Mutating a nanobody against a PDZ domain-containing protein

The target is a PDZ domain-containing protein from a bilaterian animal, and the sequence used may be only one domain of it. The binder is a nanobody (VHH).

Target sequence: TDTKQRCEDWAVNWISQQSFSFIKLCKSISLERGPDGLGFSIVGGFGSPHGDLPIYVKTVFSKGAAAEDGRLKRGDQVIAVNSQSLEGVTHEEAVCILKKTKGTVTLTVLS

Starting nanobody: QVQLQESGGGLVQAGGSLRLSCAASGNVRRIYNVGWYRQAPGKEREFVAAIFYGRPNEYADSVKGRFTISRDNAKNTVYLQMNSLKPEDTAVYYCASVSGRYWGQGTQVTVSS

Modelled complex:
């Protein structure tokens, strides 16, 4: 078996992970969940009552990891949580994903 | 289950045009931020163009002015209009969501001189 050929096939998937930062507009924000939580709320999602929108940050609360970090802003699109994409998910699915996070939470955000 | 599927590739003479389509389907889900990439033989995959929800489209310098990305939300489809094609545009073209989670299988574009 040609190991170089298999690596190139895997590189197709690895190239898509390079594209994770593909537009330079996405950024990775790591938050440490503490006693006040992540400290933000979301709106939108597939099929939401506010229209068919991506997941957006609605509010960054004055207490919590997001406020302590300072980079997350109202209106940012939340593209992924850790390694899990929020693209195309419903509002409820996004809330469930966020509620299950522990410790350090990495958000991929499109501002 | 098929998430993204490219179509519209083919053989075209230099100076010609093609329109590629990227259809998102499956659970009637919507992907809001989508990009096109291409890979020529022996080269690394490179960014071509992207369309976003709520911000301007982006293009690689090599295609600006010749390629236009657009979408039809009713059909859940993103398009890449490729004009003034050159032999160096020959590649397999892929569409992908901005996270890199969802990719199509690719469509071949061959531009003859």
């Amino acid at each position: 078996t040609d190991t170089k050929q298999r690596c190139e096939d895997w590189a197709v998937n690895w190239i898509s992970q390079q594209s994770f930062s593909f537009i330079k507009l996405c950024k990775s924000i790591s938050l440490e969940r503490g006693p006040d939580g992540l400290g933000f709320s979301i709106v939108g999602g597939f099929g939401s009552p506010h229209g068919d929108l991506p997941i957006y940050v609605k509010t960054v609360f004055s207490k919590g990891a997001a406020a302590e970090d300072g980079r997350l802003k109202r209106g940012d699109q939340v593209i992924a949580v850790n390694s899990q994409s929020l693209e195309g998910v419903t509002h409820e699915e996004a809330v469930c994903i966020l509620k299950k996070t522990k410790g350090t939470v990495t958000l991929t955000v499109l501002s | 289950q098929v998430q993204l599927q490219e179509s519209g590739g083919g053989l075209v003479q230099a100076g010609g045009s093609l329109r590629l389509s990227c259809a998102a389907s499956g659970n009637v889900r919507r992907i809001y931020n989508v990009g096109w990439y291409r890979q020529a033989p022996g080269k690394e995959r490179e960014f071509v163009a992207a369309i976003f929800y709520g911000r301007p489209n982006e293009y690689a310098d090599s295609v600006k002015g010749r390629f236009t990305i657009s979408r039809d939300n009713a059909k859940n489809t993103v398009y890449l209009q490729m004009n003034s094609l050159k032999p160096e545009d020959t590649a397999v073209y892929y569409c992908a969501s901005v996270s890199g989670r969802y990719w199509g299988q690719g469509t071949q574009v061959t531009v003859s001189s």

The site combines a hydrophobic patch (target Phe22, Leu25, Ile79 and Leu110) with loops bearing Asp52, Leu53, Pro54 and Glu87. At the start, the nanobody's CDR1 meets these loops, CDR2 lies against Leu25 and Leu110, and CDR3 hydrogen-bonds to Glu87. Numbering is sequential along each chain and follows no antibody scheme. All structures and binding outcomes here are computer predictions, not measurements.

Every mutation is in the nanobody, and each candidate is built from and compared with the best design so far.

1. p.Val98Ile, in CDR3, leaves predicted binding essentially unchanged. Isoleucine keeps valine's contacts with target Phe22, Ile79 and Glu87 and also reaches Cys26 and Leu110. The extra methyl group fits but brings no evident benefit, so Val98 stays.

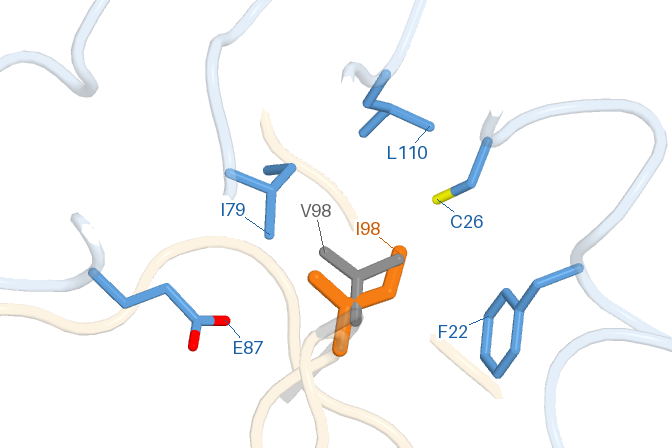
The site of p.Val98Ile, with the old side chain in gray, the new one in orange and target residues, including Phe22, Ile79 and Leu110, in blue. Here and below, any dashes link polar atoms that lie close in one sampled model; only those that persist from model to model count as bonds in the text.

2. p.Ser99Asn, in CDR3, ranks lower. Serine hydrogen-bonds to target Glu87 through both side chain and backbone, whereas asparagine only rests against Ile79. The pose shifts, and nanobody Ser97 also loses its bond to Glu87. New CDR1 bonds to that glutamate apparently do not compensate.

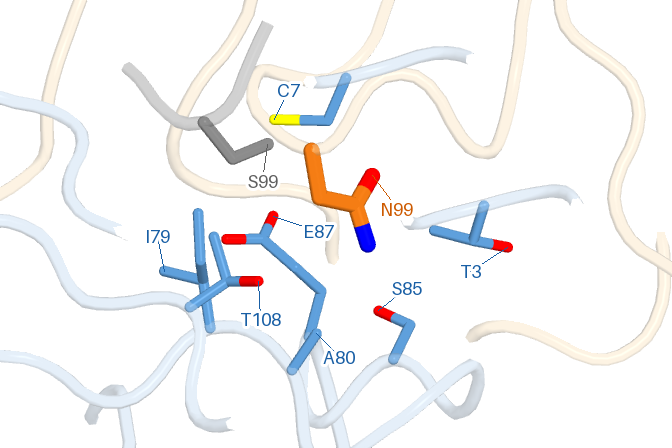
p.Ser99Asn with target Ile79, Ser85 and Glu87.

3. p.Arg55Tyr/p.Ser99Thr outperforms the starting design in silico. In CDR2, Tyr55 keeps arginine's contacts with target Leu25 and Leu110, and its backbone hydrogen-bond partners change from Ser111 to Gly75, Gln77 and Leu110. Thr99 retains a hydroxyl and adds a methyl group: it lies against target Ile79 and Ser85 and bonds to Ser16, Ser19, Ser85 and Glu87. This candidate cannot divide the credit, and both mutations are carried forward.

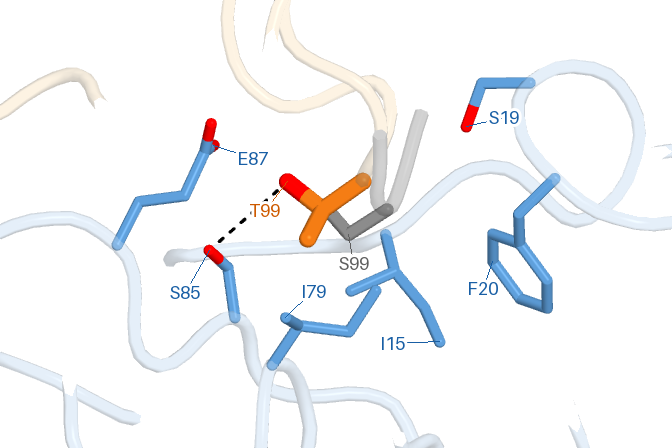
p.Ser99Thr with target Ser19, Ile79, Ser85 and Glu87.

4. With p.Arg101Ala, in CDR3, predicted binding is improved. Alanine gives up arginine's hydrogen bond to target Asn13 but still touches that residue. Target Glu87 changes partners, leaving the side chains of nanobody Ser97 and Thr99 for Tyr32 and Asn33. Removing a long, charged side chain may let the loops settle more favorably. This becomes the best design so far.

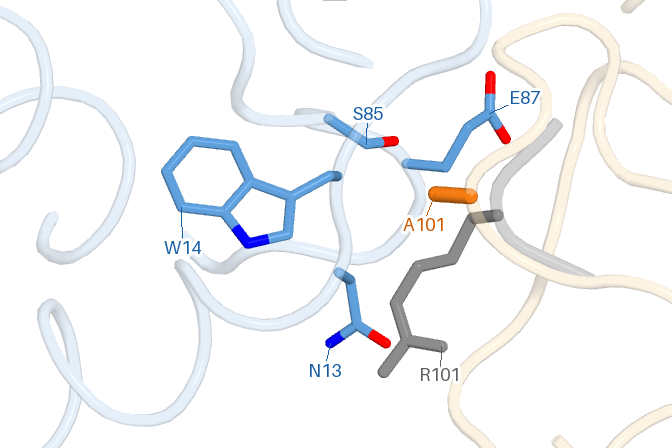
p.Arg101Ala with target Asn13, Trp14 and Glu87.

5. p.Tyr32Gln/p.Phe52Ser ranks far lower. In CDR1, Tyr32 covers target Asp52, Leu53 and Pro54, while glutamine keeps only Pro54 and a bond to the Asp52 backbone. In CDR2, Phe52 sits against target Ile23, Leu25 and Leu110, while serine merely grazes Leu110. Lost nonpolar contact is the likely cause, though the share of each mutation is unknown.

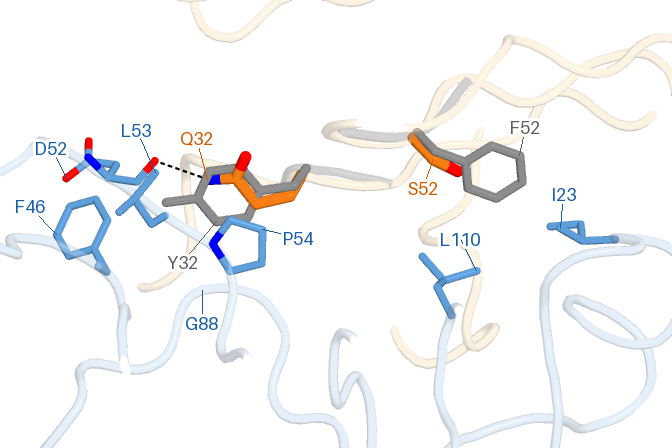
p.Tyr32Gln/p.Phe52Ser with target Ile23, Leu53, Pro54 and Leu110.

6. p.Ser97Asn/p.Tyr102Phe, both in CDR3, makes no clear difference to the ranking. Asn97 leans on target Glu87, which serine hardly reaches, and nanobody Asn33 loses its side-chain bond there. Phe102 cannot make tyrosine's hydrogen bond to target Asn13, but touches Asn13 and Glu87. The exchanges seem minor or offsetting, and neither mutation is kept.

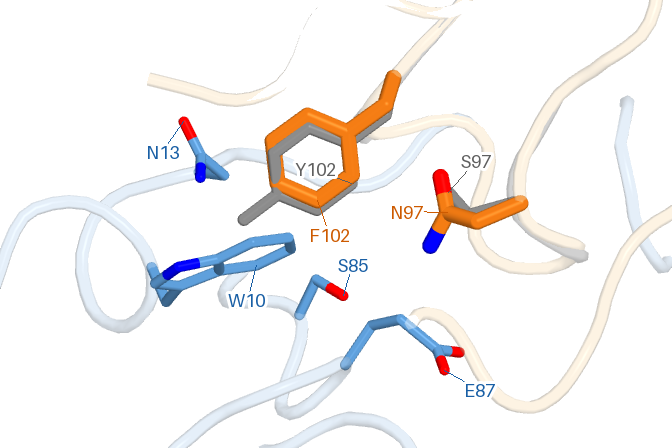
p.Ser97Asn/p.Tyr102Phe with target Asn13 and Glu87.

7. p.Tyr32Phe ranks level with the best design so far. The ring still covers target Asp52, Leu53 and Pro54, and the backbone bond to Glu87 survives. Only the hydroxyl's bond to the Leu53 backbone goes, suggesting that the ring does the work. Tyr32 stays.

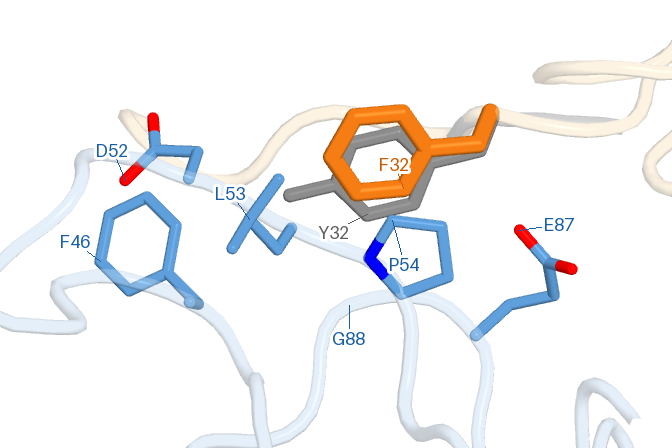
p.Tyr32Phe with target Asp52, Leu53 and Pro54.

8. p.Thr99Tyr/p.Tyr102His underperforms by a wide margin in silico. Thr99 nestles among target Ile15, Ile79 and Ser85, bonding to Ser16, Ser19 and Ser85. Tyrosine loses those bonds and extends toward target Phe20, Ala80, Asn82 and Thr108. His102 keeps only a faint contact with target Asn13. Either mutation could be loosening the hold of CDR3.

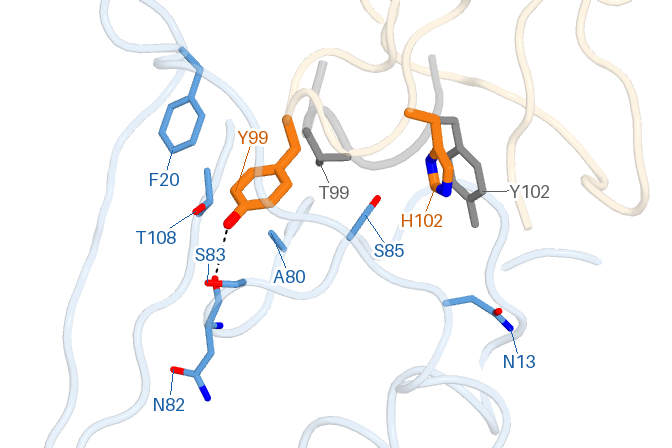
p.Thr99Tyr/p.Tyr102His with target Asn13, Phe20, Ser85 and Thr108.

9. For p.Tyr53Val/p.Tyr102Phe, predicted binding is about the same. In CDR2, Val53 loses tyrosine's contacts with target Leu53 and Tyr56, but keeps Pro54 and its own backbone bond to Gln77. Phe102 still touches target Asn13. Neither the ring at 53 nor the hydroxyl at 102 appears essential, and the candidate is not adopted.

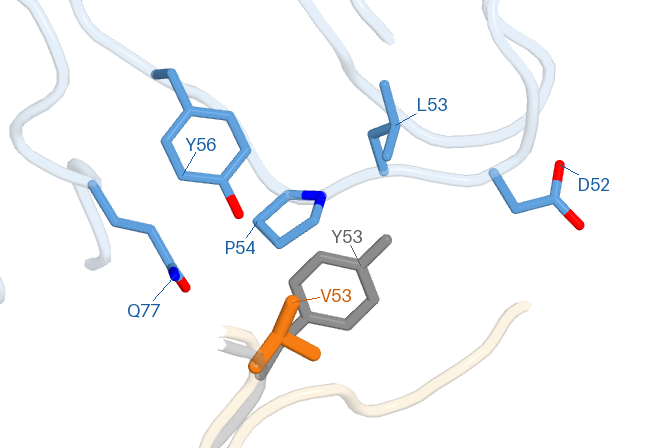
p.Tyr53Val with target Leu53, Pro54, Tyr56 and Gln77.

10. p.Tyr55Arg, which restores the starting residue, leaves the ranking essentially where it is. Arginine keeps the contact with target Leu25 and trades Leu110 for bonds to the Gly75 and Ser111 backbone. Either long, hydrogen-bonding side chain seems to serve, which points to Thr99 as the likelier source of the gain in candidate 3. Tyr55 is retained.

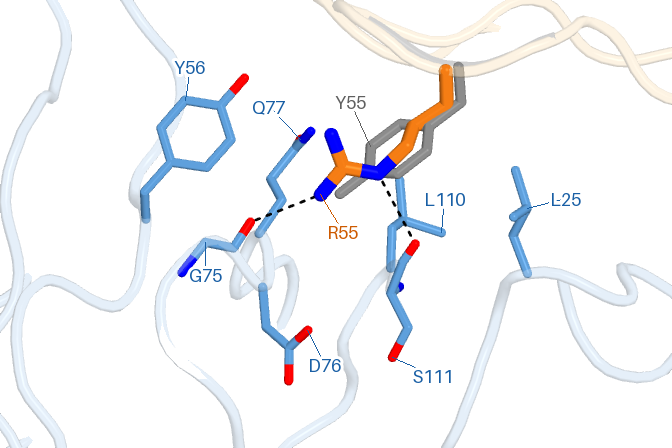
p.Tyr55Arg with target Leu25, Gly75, Leu110 and Ser111.

11. Predicted binding is reduced by p.Gly100Asp, in CDR3. Glycine bonds to target Ser19 through its backbone, while aspartate uses its side chain to bond to Gln17 and Ser19. Meanwhile, nanobody Val98 and Thr99 lose their backbone bonds to target Ser19, and Thr99 its bond to Ser16. Glycine probably permits a close main-chain approach that the new bonds cannot replace.

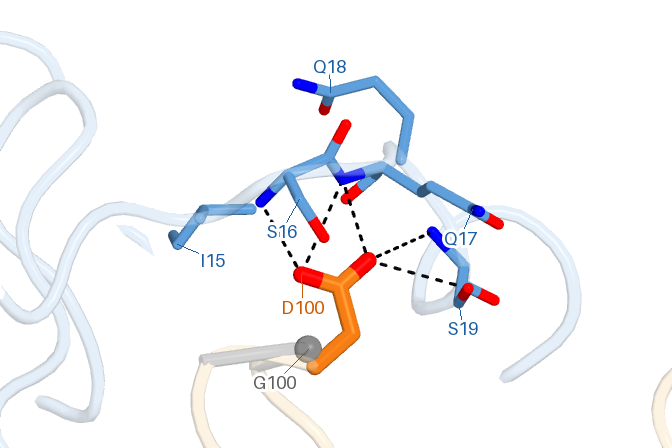
p.Gly100Asp with target Ser16, Gln17 and Ser19.

12. p.Glu58Arg/p.Tyr102Arg ranks much lower. In CDR2, Glu58 lies along target Ile23, Lys24 and Leu25 and accepts backbone hydrogen bonds from the last two. Arginine, a donor, touches only Leu25 and brings positive charge near the lysine. Arg102 still bonds to target Asn13 but loses tyrosine's packing. The charge reversal is a plausible cause, but it is not isolated.

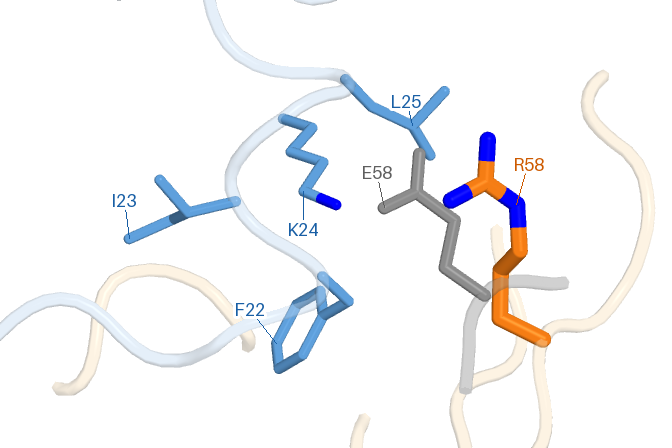
p.Glu58Arg with target Ile23, Lys24 and Leu25.

13. On its own, p.Thr99Tyr underperforms in silico. The ring again extends to target Phe20, Ala80 and Thr108. The backbone bond to Ser19 survives, but threonine's bonds to Ser16 and Ser85 and its contacts with Ile15 and Ile79 are lost. Tyrosine seems too large for threonine's niche. The steeper drop in candidate 8 suggests that His102 adds a cost there.

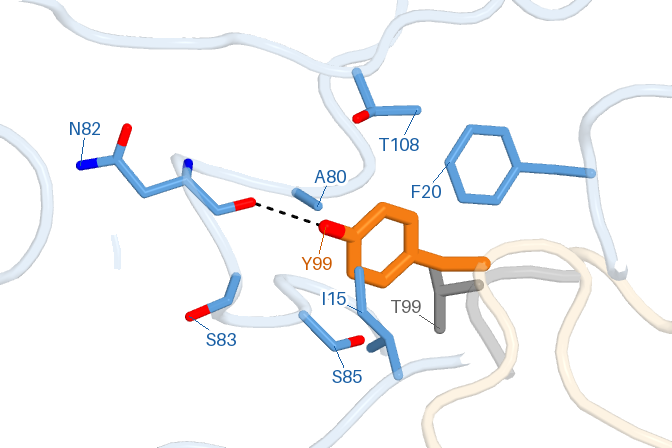
p.Thr99Tyr with target Ile15, Phe20, Ser85 and Thr108.

14. p.Tyr32Ile ranks below the best design so far. Isoleucine touches target Leu53 and Pro54 but not Asp52, and both it and nanobody Asn33 lose their bonds to target Glu87. Since phenylalanine is tolerated here, a flat aromatic ring seems to matter beyond hydrophobicity alone.

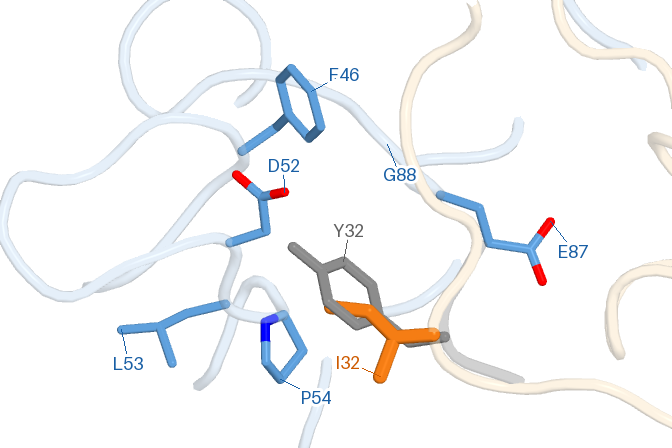
p.Tyr32Ile with target Asp52, Leu53, Pro54 and Glu87.

15. With p.Tyr55Leu/p.Glu58Leu, predicted binding is reduced. Leu55 keeps the contacts with target Leu25 and Leu110, but Leu58 leaves the Ile23–Leu25 stretch for Phe22. Neither leucine side chain can hydrogen-bond to the target backbone. The pose shifts, and framework Phe47 moves from target Ile23 to Trp14, Gln17 and Gln18. The lost polar anchors may be responsible, though the two cannot be separated.

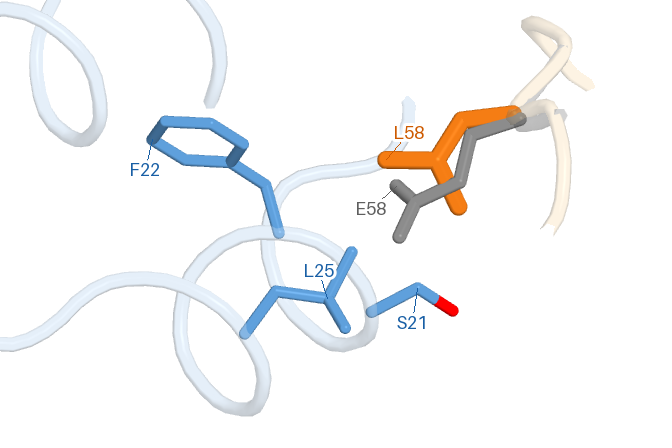
p.Glu58Leu with target Phe22 and Leu25, the old binder superimposed on the new pose.

16. p.Arg29Gly/p.Tyr102Phe ranks lower. In CDR1, Arg29 lies against target Phe46 and Gly88, bonds to the Gly88 backbone and forms a salt bridge with Glu93. Glycine keeps almost none of this. The pose shifts, and Phe102 moves from target Asn13 to Glu87. Because Phe102 appears in two neutral candidates, losing the arginine is the likelier cause.

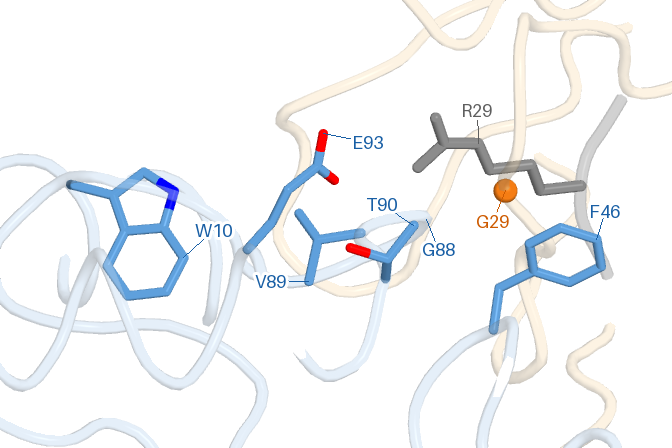
p.Arg29Gly with target Phe46, Gly88 and Glu93.

17. p.Phe52Ile underperforms in silico. Isoleucine touches the same target residues as phenylalanine (Ile23, Leu25 and Leu110), so its own contacts do not explain the drop. Nearby, nanobody Tyr53 loses its bond to target Gln77, and Tyr55 and Glu58 each lose some packing. The larger ring may help hold CDR2 in position.

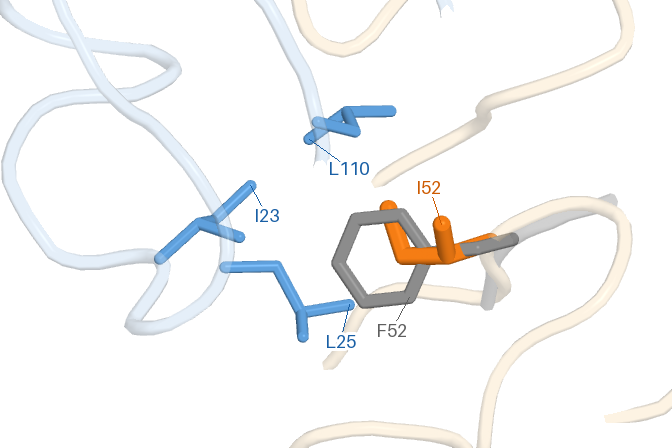
p.Phe52Ile with target Ile23, Leu25 and Leu110.

18. Predicted binding is sharply reduced by p.Thr99Trp. Tryptophan rests on target Ile79 and Glu87 and makes none of threonine's hydrogen bonds. Farther away, nanobody Tyr37 and Glu58 lose their bonds to target Ser19 and Lys24. As with tyrosine, the bulk probably prevents CDR3 from seating closely.

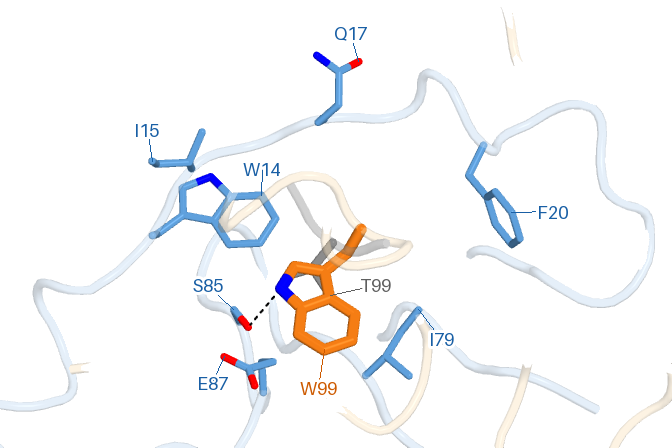
p.Thr99Trp with target Ile15, Ile79, Ser85 and Glu87.

The best design overall is candidate 4, which carries p.Arg55Tyr/p.Ser99Thr/p.Arg101Ala. It ranks far higher than the starting nanobody, and its interface is predicted with confidence.

Final nanobody: QVQLQESGGGLVQAGGSLRLSCAASGNVRRIYNVGWYRQAPGKEREFVAAIFYGYPNEYADSVKGRFTISRDNAKNTVYLQMNSLKPEDTAVYYCASVTGAYWGQGTQVTVSS

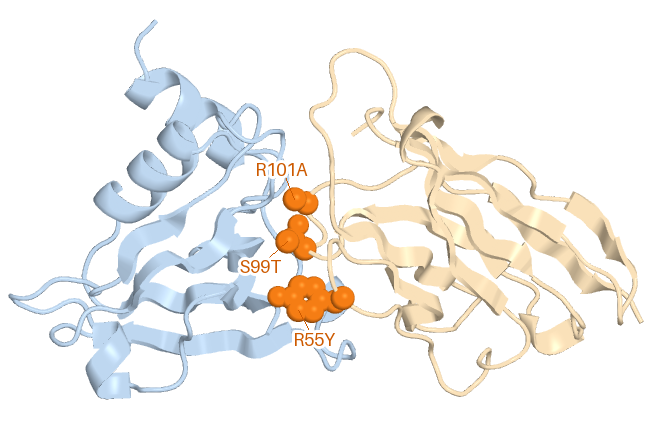
The whole final complex, with the target in pale blue, the nanobody in pale orange and the side chains that differ from the start as orange spheres.

Against this target, the predictions favor a compact CDR3 whose backbone can bond to target Ser16 and Ser19. That means threonine at nanobody position 99, beside target Ile79 and Ser85, glycine at 100, and alanine over arginine at 101. They also favor aromatic rings at two positions: tyrosine or phenylalanine at 32, over target Asp52 to Pro54, and phenylalanine at 52, against target Ile23, Leu25 and Leu110.

On the weaker evidence of paired mutations, the predictions favor keeping nanobody Arg29 opposite target Glu93 and Glu58 along the target Lys24–Leu25 backbone. Position 55 takes tyrosine or arginine, and 53, 97, 98 and 102 tolerate some substitution without gain. The changes to avoid are asparagine or a bulky ring at 99, aspartate at 100, and isoleucine in place of the ring at 32 or 52.